# Substitutions at the interface of a nanobody with ZapA

The target is ZapA, a bacterial cell division protein that associates with FtsZ. The site lies near its N-terminus, on a pair of strands and the neighbouring helix, and the binder is a nanobody (VHH).

Target sequence: MAQVMLDIGGRPHAVACRDGEESRVRMLGAMLAERWPVADRAAGGLSAERAMLFVALMLADDLDEAAHRPPEGAAVSEIALTRIADRLEGLAQALEQSPLEQSPPSA

Starting nanobody: QWQLVESGGGLVQAGGSLRLSCTASGFTVSKHVTGWYRQTAGNEREWVAFIDTGGVTTYADSVKGRFTISRDNAKNTVYLQMNSLKPEDTAVYYCAAYEIGSPDPSWGQGTPVTVSS

Computed backbone of the complex, before any changes:
């Protein structure tokens, strides 16, 4: 039995794993940590539990998209890219932090 | 019966260095996440640095590049080398270790560190 420390959003999480699984658990933790800033802002910065719920929803969304990948790549890739862009646009605007949308923060 | 005993704290001038030691009994430090928290007056304890079972280290942003955690398995001891100390580093430093399956660490008694300007 091994144990790793995950730093997710500045919060320490000690996680037990099987010997040899340490690098994989750290990689999974990094996927959570990568999504934390967006999720924490969506949760209003007030609840680590709610921020983690939003991280889980972001991952579930990614999983659902991967499960519904269309069979014809070229034409579907164009549509899929548009949907991804729309999602990122919506998330960024909900967070009021979208440099892609030319919404200047202060001027 | 896990016991963690810190030592090495004291008074040091800003820019100076200290090395803290944490000797463990009742468990093997190399089989648990171990590390350091600190507490300033009127505040909750904050984590500082950890070393995991594989020897991988994690640091709080406020101490990265200045503090180094290490482990001596033969002595069952964890160290915190603190360099370039600032008055903001003044705190009681606690050794911590996580029992398997526990979300909260076991604590030592603490060793005070004062950094004077």
């Amino acid at each position: 039995m091994a144990q790793v420390m995950l730093d997710i959003g500045g919060r320490p999480h000690a996680v037990a794993c099987r010997d040899g699984e340490e690098s994989r658990v750290r990689m999974l933790g990094a996927m959570l940590a990568e999504r934390w800033p967006v999720a924490d802002r969506a949760a209003g910065g007030l609840s680590a539990e709610r921020a983690m719920l939003f991280v889980a929803l972001m991952l579930a969304d990614d999983l659902d998209e991967a499960a519904h990948r269309p069979p014809e790549g070229a034409a579907v890739s164009e549509i899929a890219l548009t949907r991804i862009a729309d999602r990122l646009e919506g998330l960024a605007q909900a967070l009021e932090q979208s440099p892609l949308e030319q919404s200047p923060p202060s001027a | 019966q896990w016991q963690l005993v810190e030592s090495g704290g004291g008074l040091v001038q800003a820019g100076g260095s200290l090395r803290l030691s944490c000797t463990a009994s009742g468990f093997t430090v190399s089989k648990h996440v171990t590390g350091w928290y600190r507490q300033t007056a009127g505040n909750e304890r904050e984590w500082v640095a950890f070393i995991d079972t594989g020897g991988v280290t994690t640091y709080a942003d406020s101490v990265k590049g200045r503090f180094t955690i290490s482990r001596d398995n033969a002595k069952n001891t964890v160290y915190l080398q603190m360099n370039s100390l600032k008055p903001e580093d003044t705190a009681v430093y606690y050794c911590a270790a996580y029992e398997i399956g526990s979300p909260d660490p076991s604590w030592g008694q603490g060793t005070p560190v004062t950094v004077s300007s």

Residues are numbered sequentially along each chain, not by an antibody scheme. The structures and binding effects described here, however plausible, are computed predictions and have not been measured.

In the starting model, all three complementarity-determining regions (CDRs) meet ZapA. Binder V33, in CDR1, lies against target Q3, V4 and M5 and hydrogen-bonds to Q3 through its backbone. Framework residue W47 rests on target D7 and P12 and bonds to the backbone of G10. Each design is compared with the reference, the best design so far, which is initially the starting nanobody.

## I100V

Binder I100, in CDR3, rests against target Q3, and valine shortens it by one carbon. Carrying I100V, the nanobody is predicted to bind ZapA about as before. V100 only grazes target Q3 and A16, which suggests that the extra carbon contributes little. The reference keeps isoleucine.

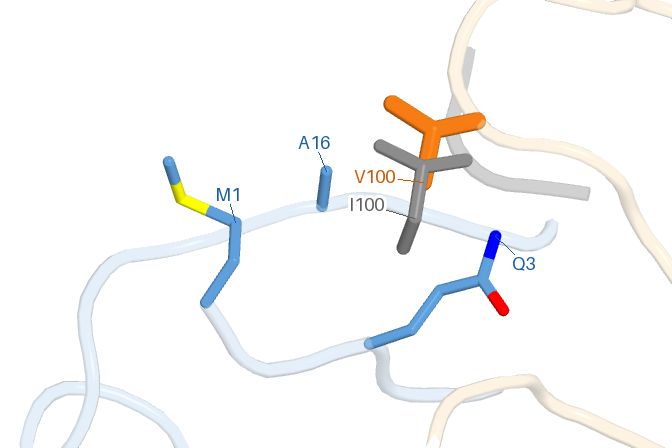
I100V beside target M1, Q3 and A16, with the old side chain in gray, the new one in orange and target residues in blue. Here and below, any dashes link polar atoms that lie close in one sampled model; the description keeps to bonds found in a majority of the models.

## Y98G

Binder Y98, also in CDR3, lies on target M5 and A14 and makes a backbone hydrogen bond to Q3. Once Y98G removes the side chain, the modelled interaction is severely undermined. The nanobody can no longer be placed reliably. Loss of the ring's nonpolar contact is a likely cause, perhaps compounded by a more flexible loop.

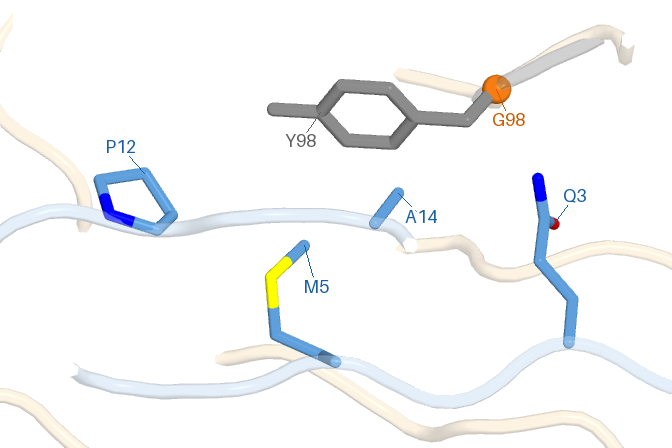
Y98G superposed on the reference pose, with target Q3, M5, P12 and A14.

## D52G

In CDR2, binder D52 touches target V4 and forms a salt bridge with R26 on the helix. The model indicates that D52G greatly weakens the interface. No dependable binding pose emerges, plausibly because glycine supplies neither the negative charge nor the packing of aspartate.

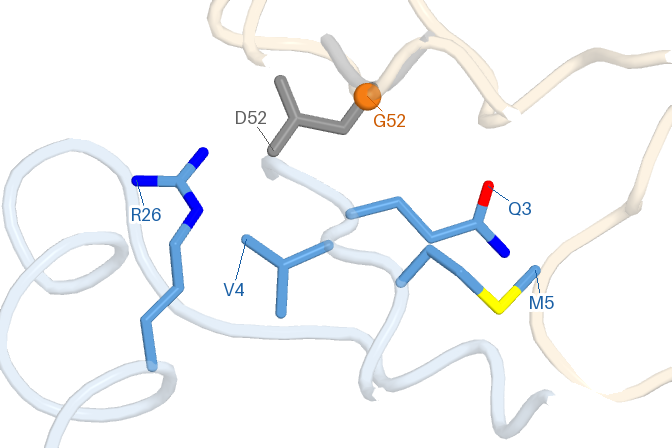
D52G overlaid on the reference pose, with target Q3, V4, M5 and R26.

## D52R

Arginine reverses the charge of the same binder aspartate, the partner of target V4 and R26. With D52R, the nanobody is expected to bind far less readily. Its position on ZapA is again uncertain. A long, positive side chain would probably repel target R26 and crowd the strand, so the reference retains D52.

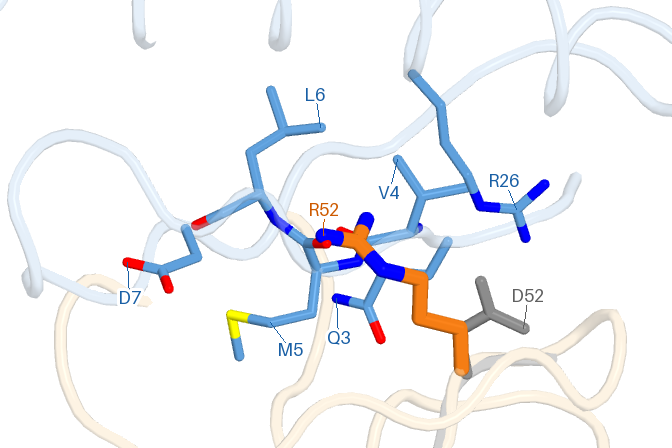
D52R placed on the reference pose, with target residues Q3 to D7 and R26.

## T58I

Binder T58, in CDR2, only brushes target M5 and D7. Once T58I is made, the predicted interaction is greatly strengthened. I58 now packs against target M5, which binder V33, F50 and Y98 already contact. Exchanging a small polar side chain for a larger hydrocarbon probably buries the methionine more completely. This design becomes the reference.

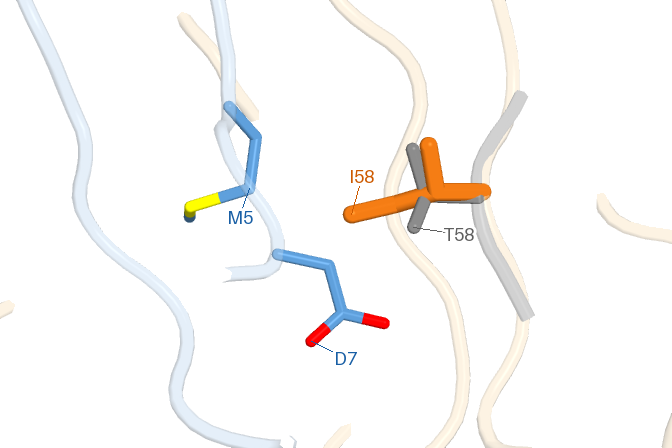
T58I with target M5 and D7.

## Y98D

On the T58I background, aspartate replaces the binder tyrosine that covers target M5 and A14. According to the model, Y98D weakens the interface sharply. The complex has no well-defined arrangement. A short, charged side chain seems poorly suited to this nonpolar patch, where it would shed water without an obvious partner.

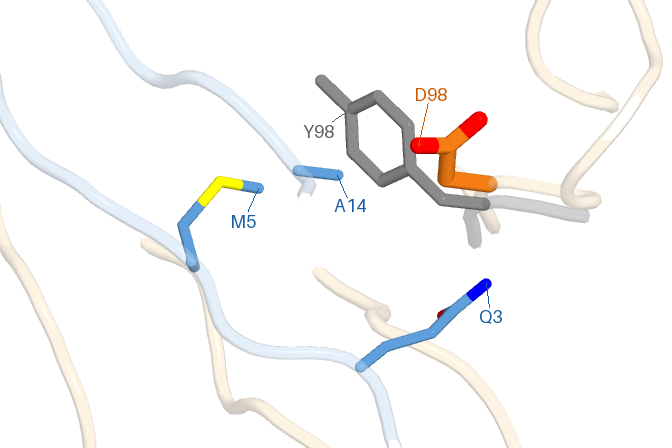
Y98D with target Q3, M5 and A14.

## Y98R

Arginine puts a long, positive side chain where binder Y98 meets target M5 and A14. Bearing Y98R, the nanobody is predicted to bind much less readily. The backbone hydrogen bond to target Q3 survives, and binder I58 gains contact with target D7, but R98 does not pack against M5 or A14. Together with glycine and aspartate, this points to the tyrosine's packing as the important feature, and Y98 stays.

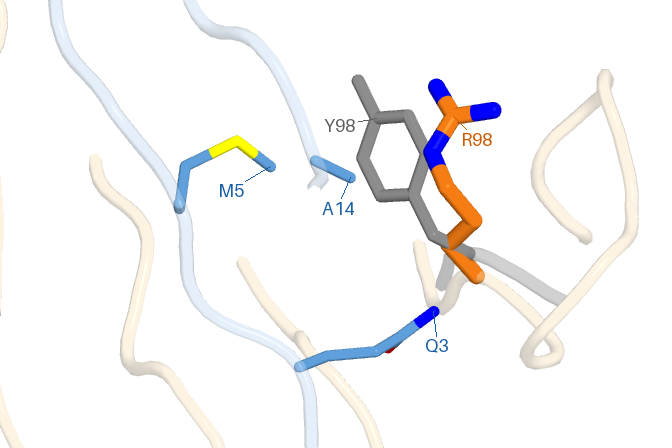
Y98R beside target Q3, M5 and A14.

## G101S

Binder G101, in CDR3, has no persistent contact with ZapA. Once G101S is introduced, the computed interaction is weakened. S101 makes no lasting contact either, so the contacts do not explain the result. The loop may need a backbone shape that glycine adopts more easily, and the substitution is dropped.

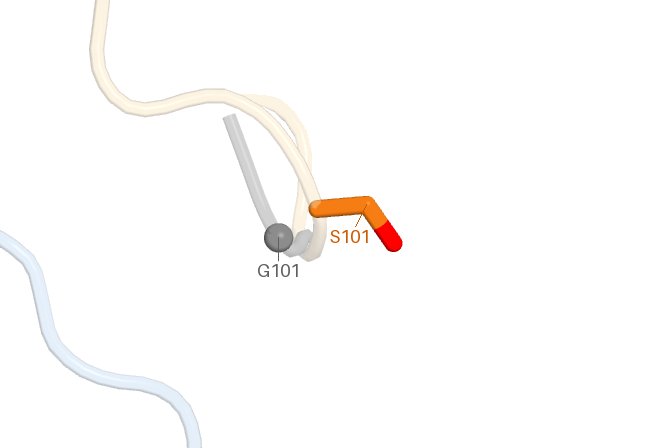
G101S, with no target residue near enough to be drawn.

## F50Y

Binder F50, in CDR2, sits against target M5 and P12 in the reference, and tyrosine adds a hydroxyl to its ring. The model finds that F50Y greatly weakens the interface. No reliable pose remains to be inspected. One reading is that these nonpolar surroundings offer the hydroxyl neither room nor a hydrogen-bond partner.

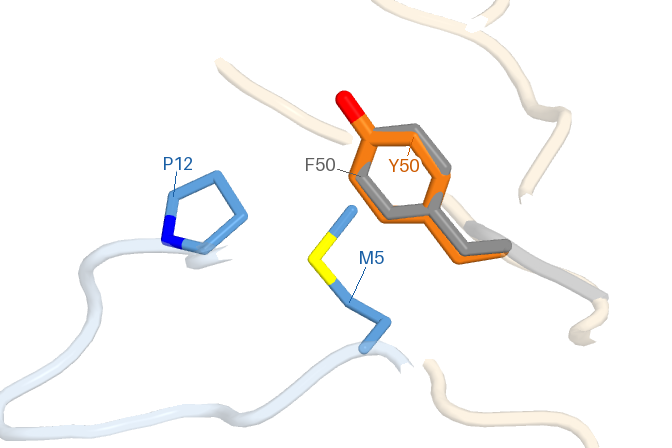
F50Y with target M5 and P12.

## G54D

Binder G54, in CDR2, makes no steady contact with the target. With G54D, the nanobody is predicted to bind more readily. D54 forms a salt bridge with target R26 and touches E22, while binder D52 gains a hydrogen bond to the backbone of target M5. These gains appear to outweigh the repulsion expected from the nearby negative charge of E22. The reference now carries G54D/T58I.

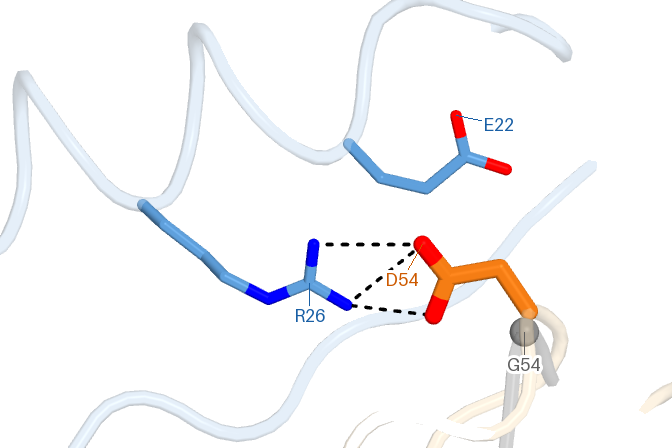
G54D with target E22 and R26.

## D54Y

Tyrosine replaces the new binder aspartate, which adjoins target E22 and pairs with R26. Once D54Y is made, the modelled interaction is strongly undermined. Y54 still touches E22, but the salt bridge is gone. Binder F50 also loses target P12, and binder D52 loses its bond to the target M5 backbone. The bulky, neutral ring may therefore shift CDR2 as well as remove a useful charge, and D54 is kept.

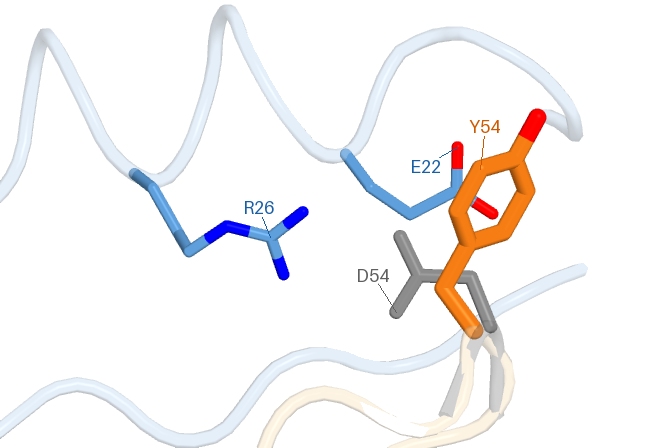
D54Y beside target E22 and R26.

## D52V

Binder D52 now touches target V4, bonds to the backbone of M5 and pairs with R26. The model indicates that D52V weakens the interface severely. Valine keeps only the V4 contact. In addition, binder F50 parts from target P12, and binder T53 loses its contact with target A2 and its backbone-to-backbone bond with Q3. Similar size is apparently insufficient without the carboxylate, which may position the whole loop.

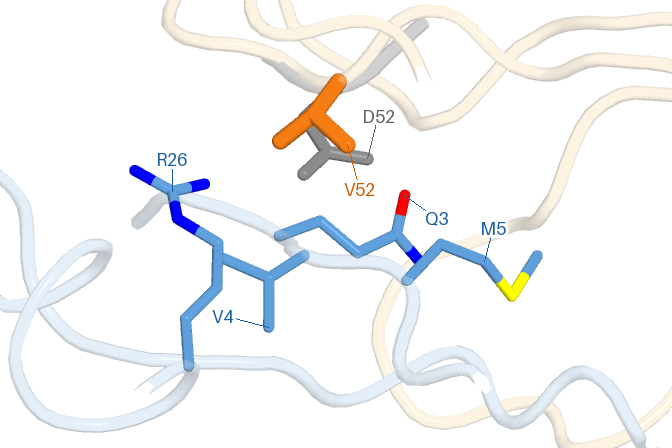
D52V with target Q3, V4, M5 and R26.

## I100L

Leucine moves the branch point of binder I100, the side chain that leans on target Q3. Carrying I100L, the nanobody is expected to bind much as the reference does. L100 reaches target M1 as well as Q3, with no clear benefit. As with valine, the exact aliphatic shape seems to matter little here, and the reference is unchanged.

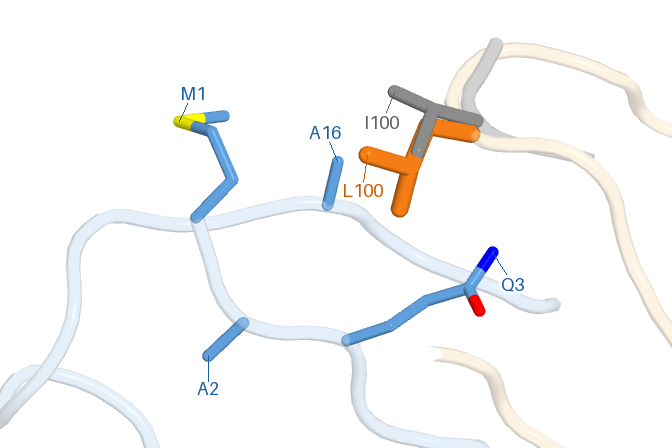
I100L with target M1, A2, Q3 and A16.

## K31N

Binder K31, in CDR1, makes only glancing contact with target Q3. Once K31N is made, the predicted interaction is essentially preserved. N31 has no regular contact with ZapA, although binder E99 gains a backbone hydrogen bond to target Q3. The lysine's charge appears dispensable, but the substitution brings no evident advantage and is not carried forward.

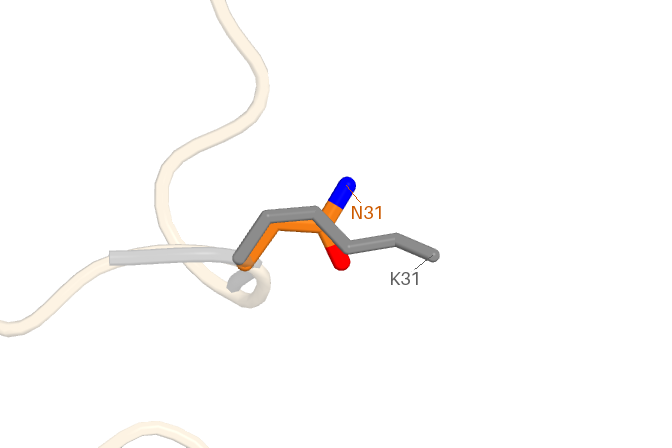
K31N, with no target residue close enough to appear.

## T53V

Binder T53, in CDR2, lies against target A2 and Q3, and both its backbone and its side chain hydrogen-bond to the Q3 backbone. Valine exchanges its hydroxyl for a methyl group. In the model, T53V greatly weakens the interface. V53 scarcely reaches Q3, binder D54 loses contact with target E22, and binder Y98 loses its bond to target Q3. Because the two side chains are so alike in shape, the hydroxyl is probably what secures this part of the loop.

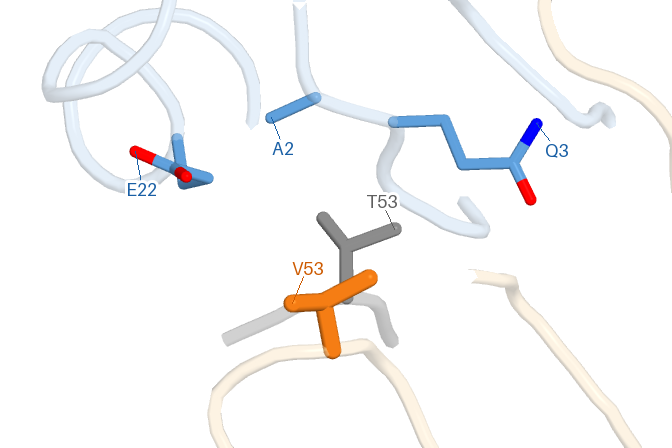
T53V with target A2, Q3 and E22.

## D52Y

A large aromatic residue replaces binder D52, which engages target V4, the M5 backbone and R26. With D52Y, the nanobody is predicted to bind far less readily. No trustworthy pose is obtained. Glycine, arginine, valine and tyrosine differ widely in size, so the missing carboxylate is the simplest shared explanation, with crowding a possible further cost here.

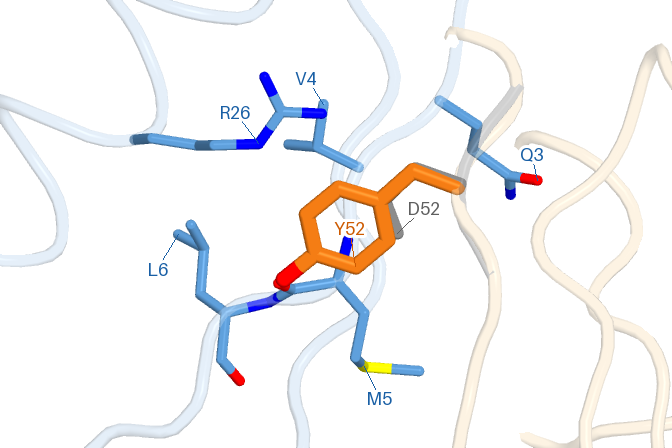
D52Y superposed on the reference pose, with target Q3, V4, M5, L6 and R26.

## T53Y

Tyrosine retains a hydroxyl where binder T53 contacts target A2 and bonds to the Q3 backbone, but carries it on a ring. Once T53Y is made, the computed interaction is heavily undermined. Y53 touches target A2 and E22 but makes neither bond to Q3, and binder D54 no longer packs against E22. A new backbone bond from binder E99 to target Q3 does not compensate. Taken with T53V, this suggests that the hydroxyl must sit close to the backbone.

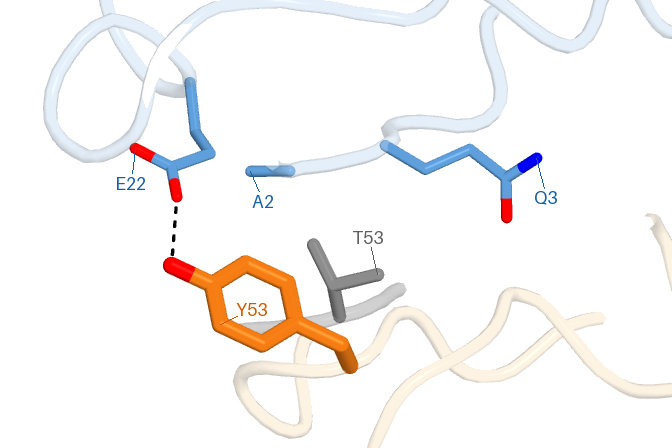
T53Y beside target A2, Q3 and E22.

## V56G

Binder V56, in CDR2, rests on target R26, and glycine removes its side chain. The model suggests that V56G leaves the interface about as strong as before. G56 only skims R26 and binder F50 loses target P12, while binder T53 gains a hydrogen bond to target E22. These changes may offset one another, or the valine contact may simply be minor. The reference keeps V56.

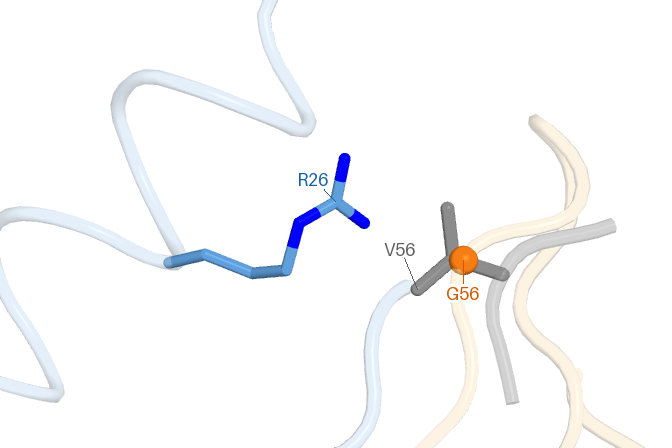
V56G with target R26.

## G54D/T58I and what the site favours

The best design overall carries G54D/T58I. It is predicted to bind far better than the starting nanobody, and its interface is modelled with confidence.

Final nanobody: QWQLVESGGGLVQAGGSLRLSCTASGFTVSKHVTGWYRQTAGNEREWVAFIDTDGVTIYADSVKGRFTISRDNAKNTVYLQMNSLKPEDTAVYYCAAYEIGSPDPSWGQGTPVTVSS

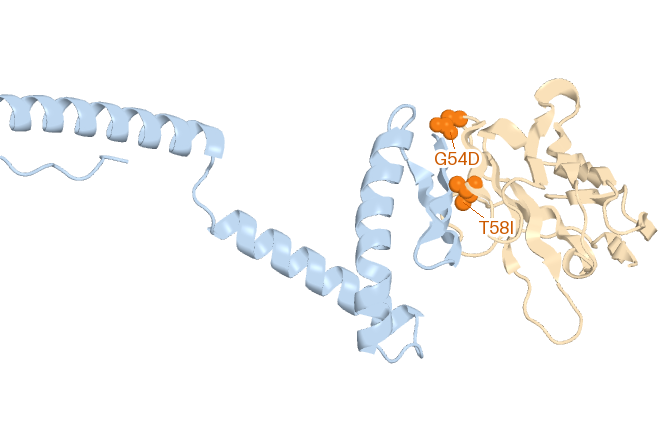
The whole final complex, with ZapA in pale blue, the nanobody in pale orange and the G54D/T58I side chains as orange spheres.

On the strands of ZapA, the predictions favour a nonpolar enclosure of target M5, built from binder V33, F50, I58 and Y98, with W47 alongside on target D7 and P12. Isoleucine is preferred to threonine at binder position 58, phenylalanine to tyrosine at 50, and tyrosine to glycine or either charged residue tried at 98. The roles of V33 and W47 rest on their contacts alone, since neither is varied.

Towards the strand edge and the helix, the predictions favour precisely placed polar groups: binder T53 bonding to the backbone of target Q3, and binder aspartates at 52 and 54 pairing with target R26. Binder positions 31, 56 and 100 tolerate the substitutions tried, without clear gain, whereas 101 does better as glycine than as serine. The changes to avoid, by these predictions, are removing either carboxylate, losing or displacing the hydroxyl at 53, and bringing charge or an extra hydroxyl into the packing around target M5.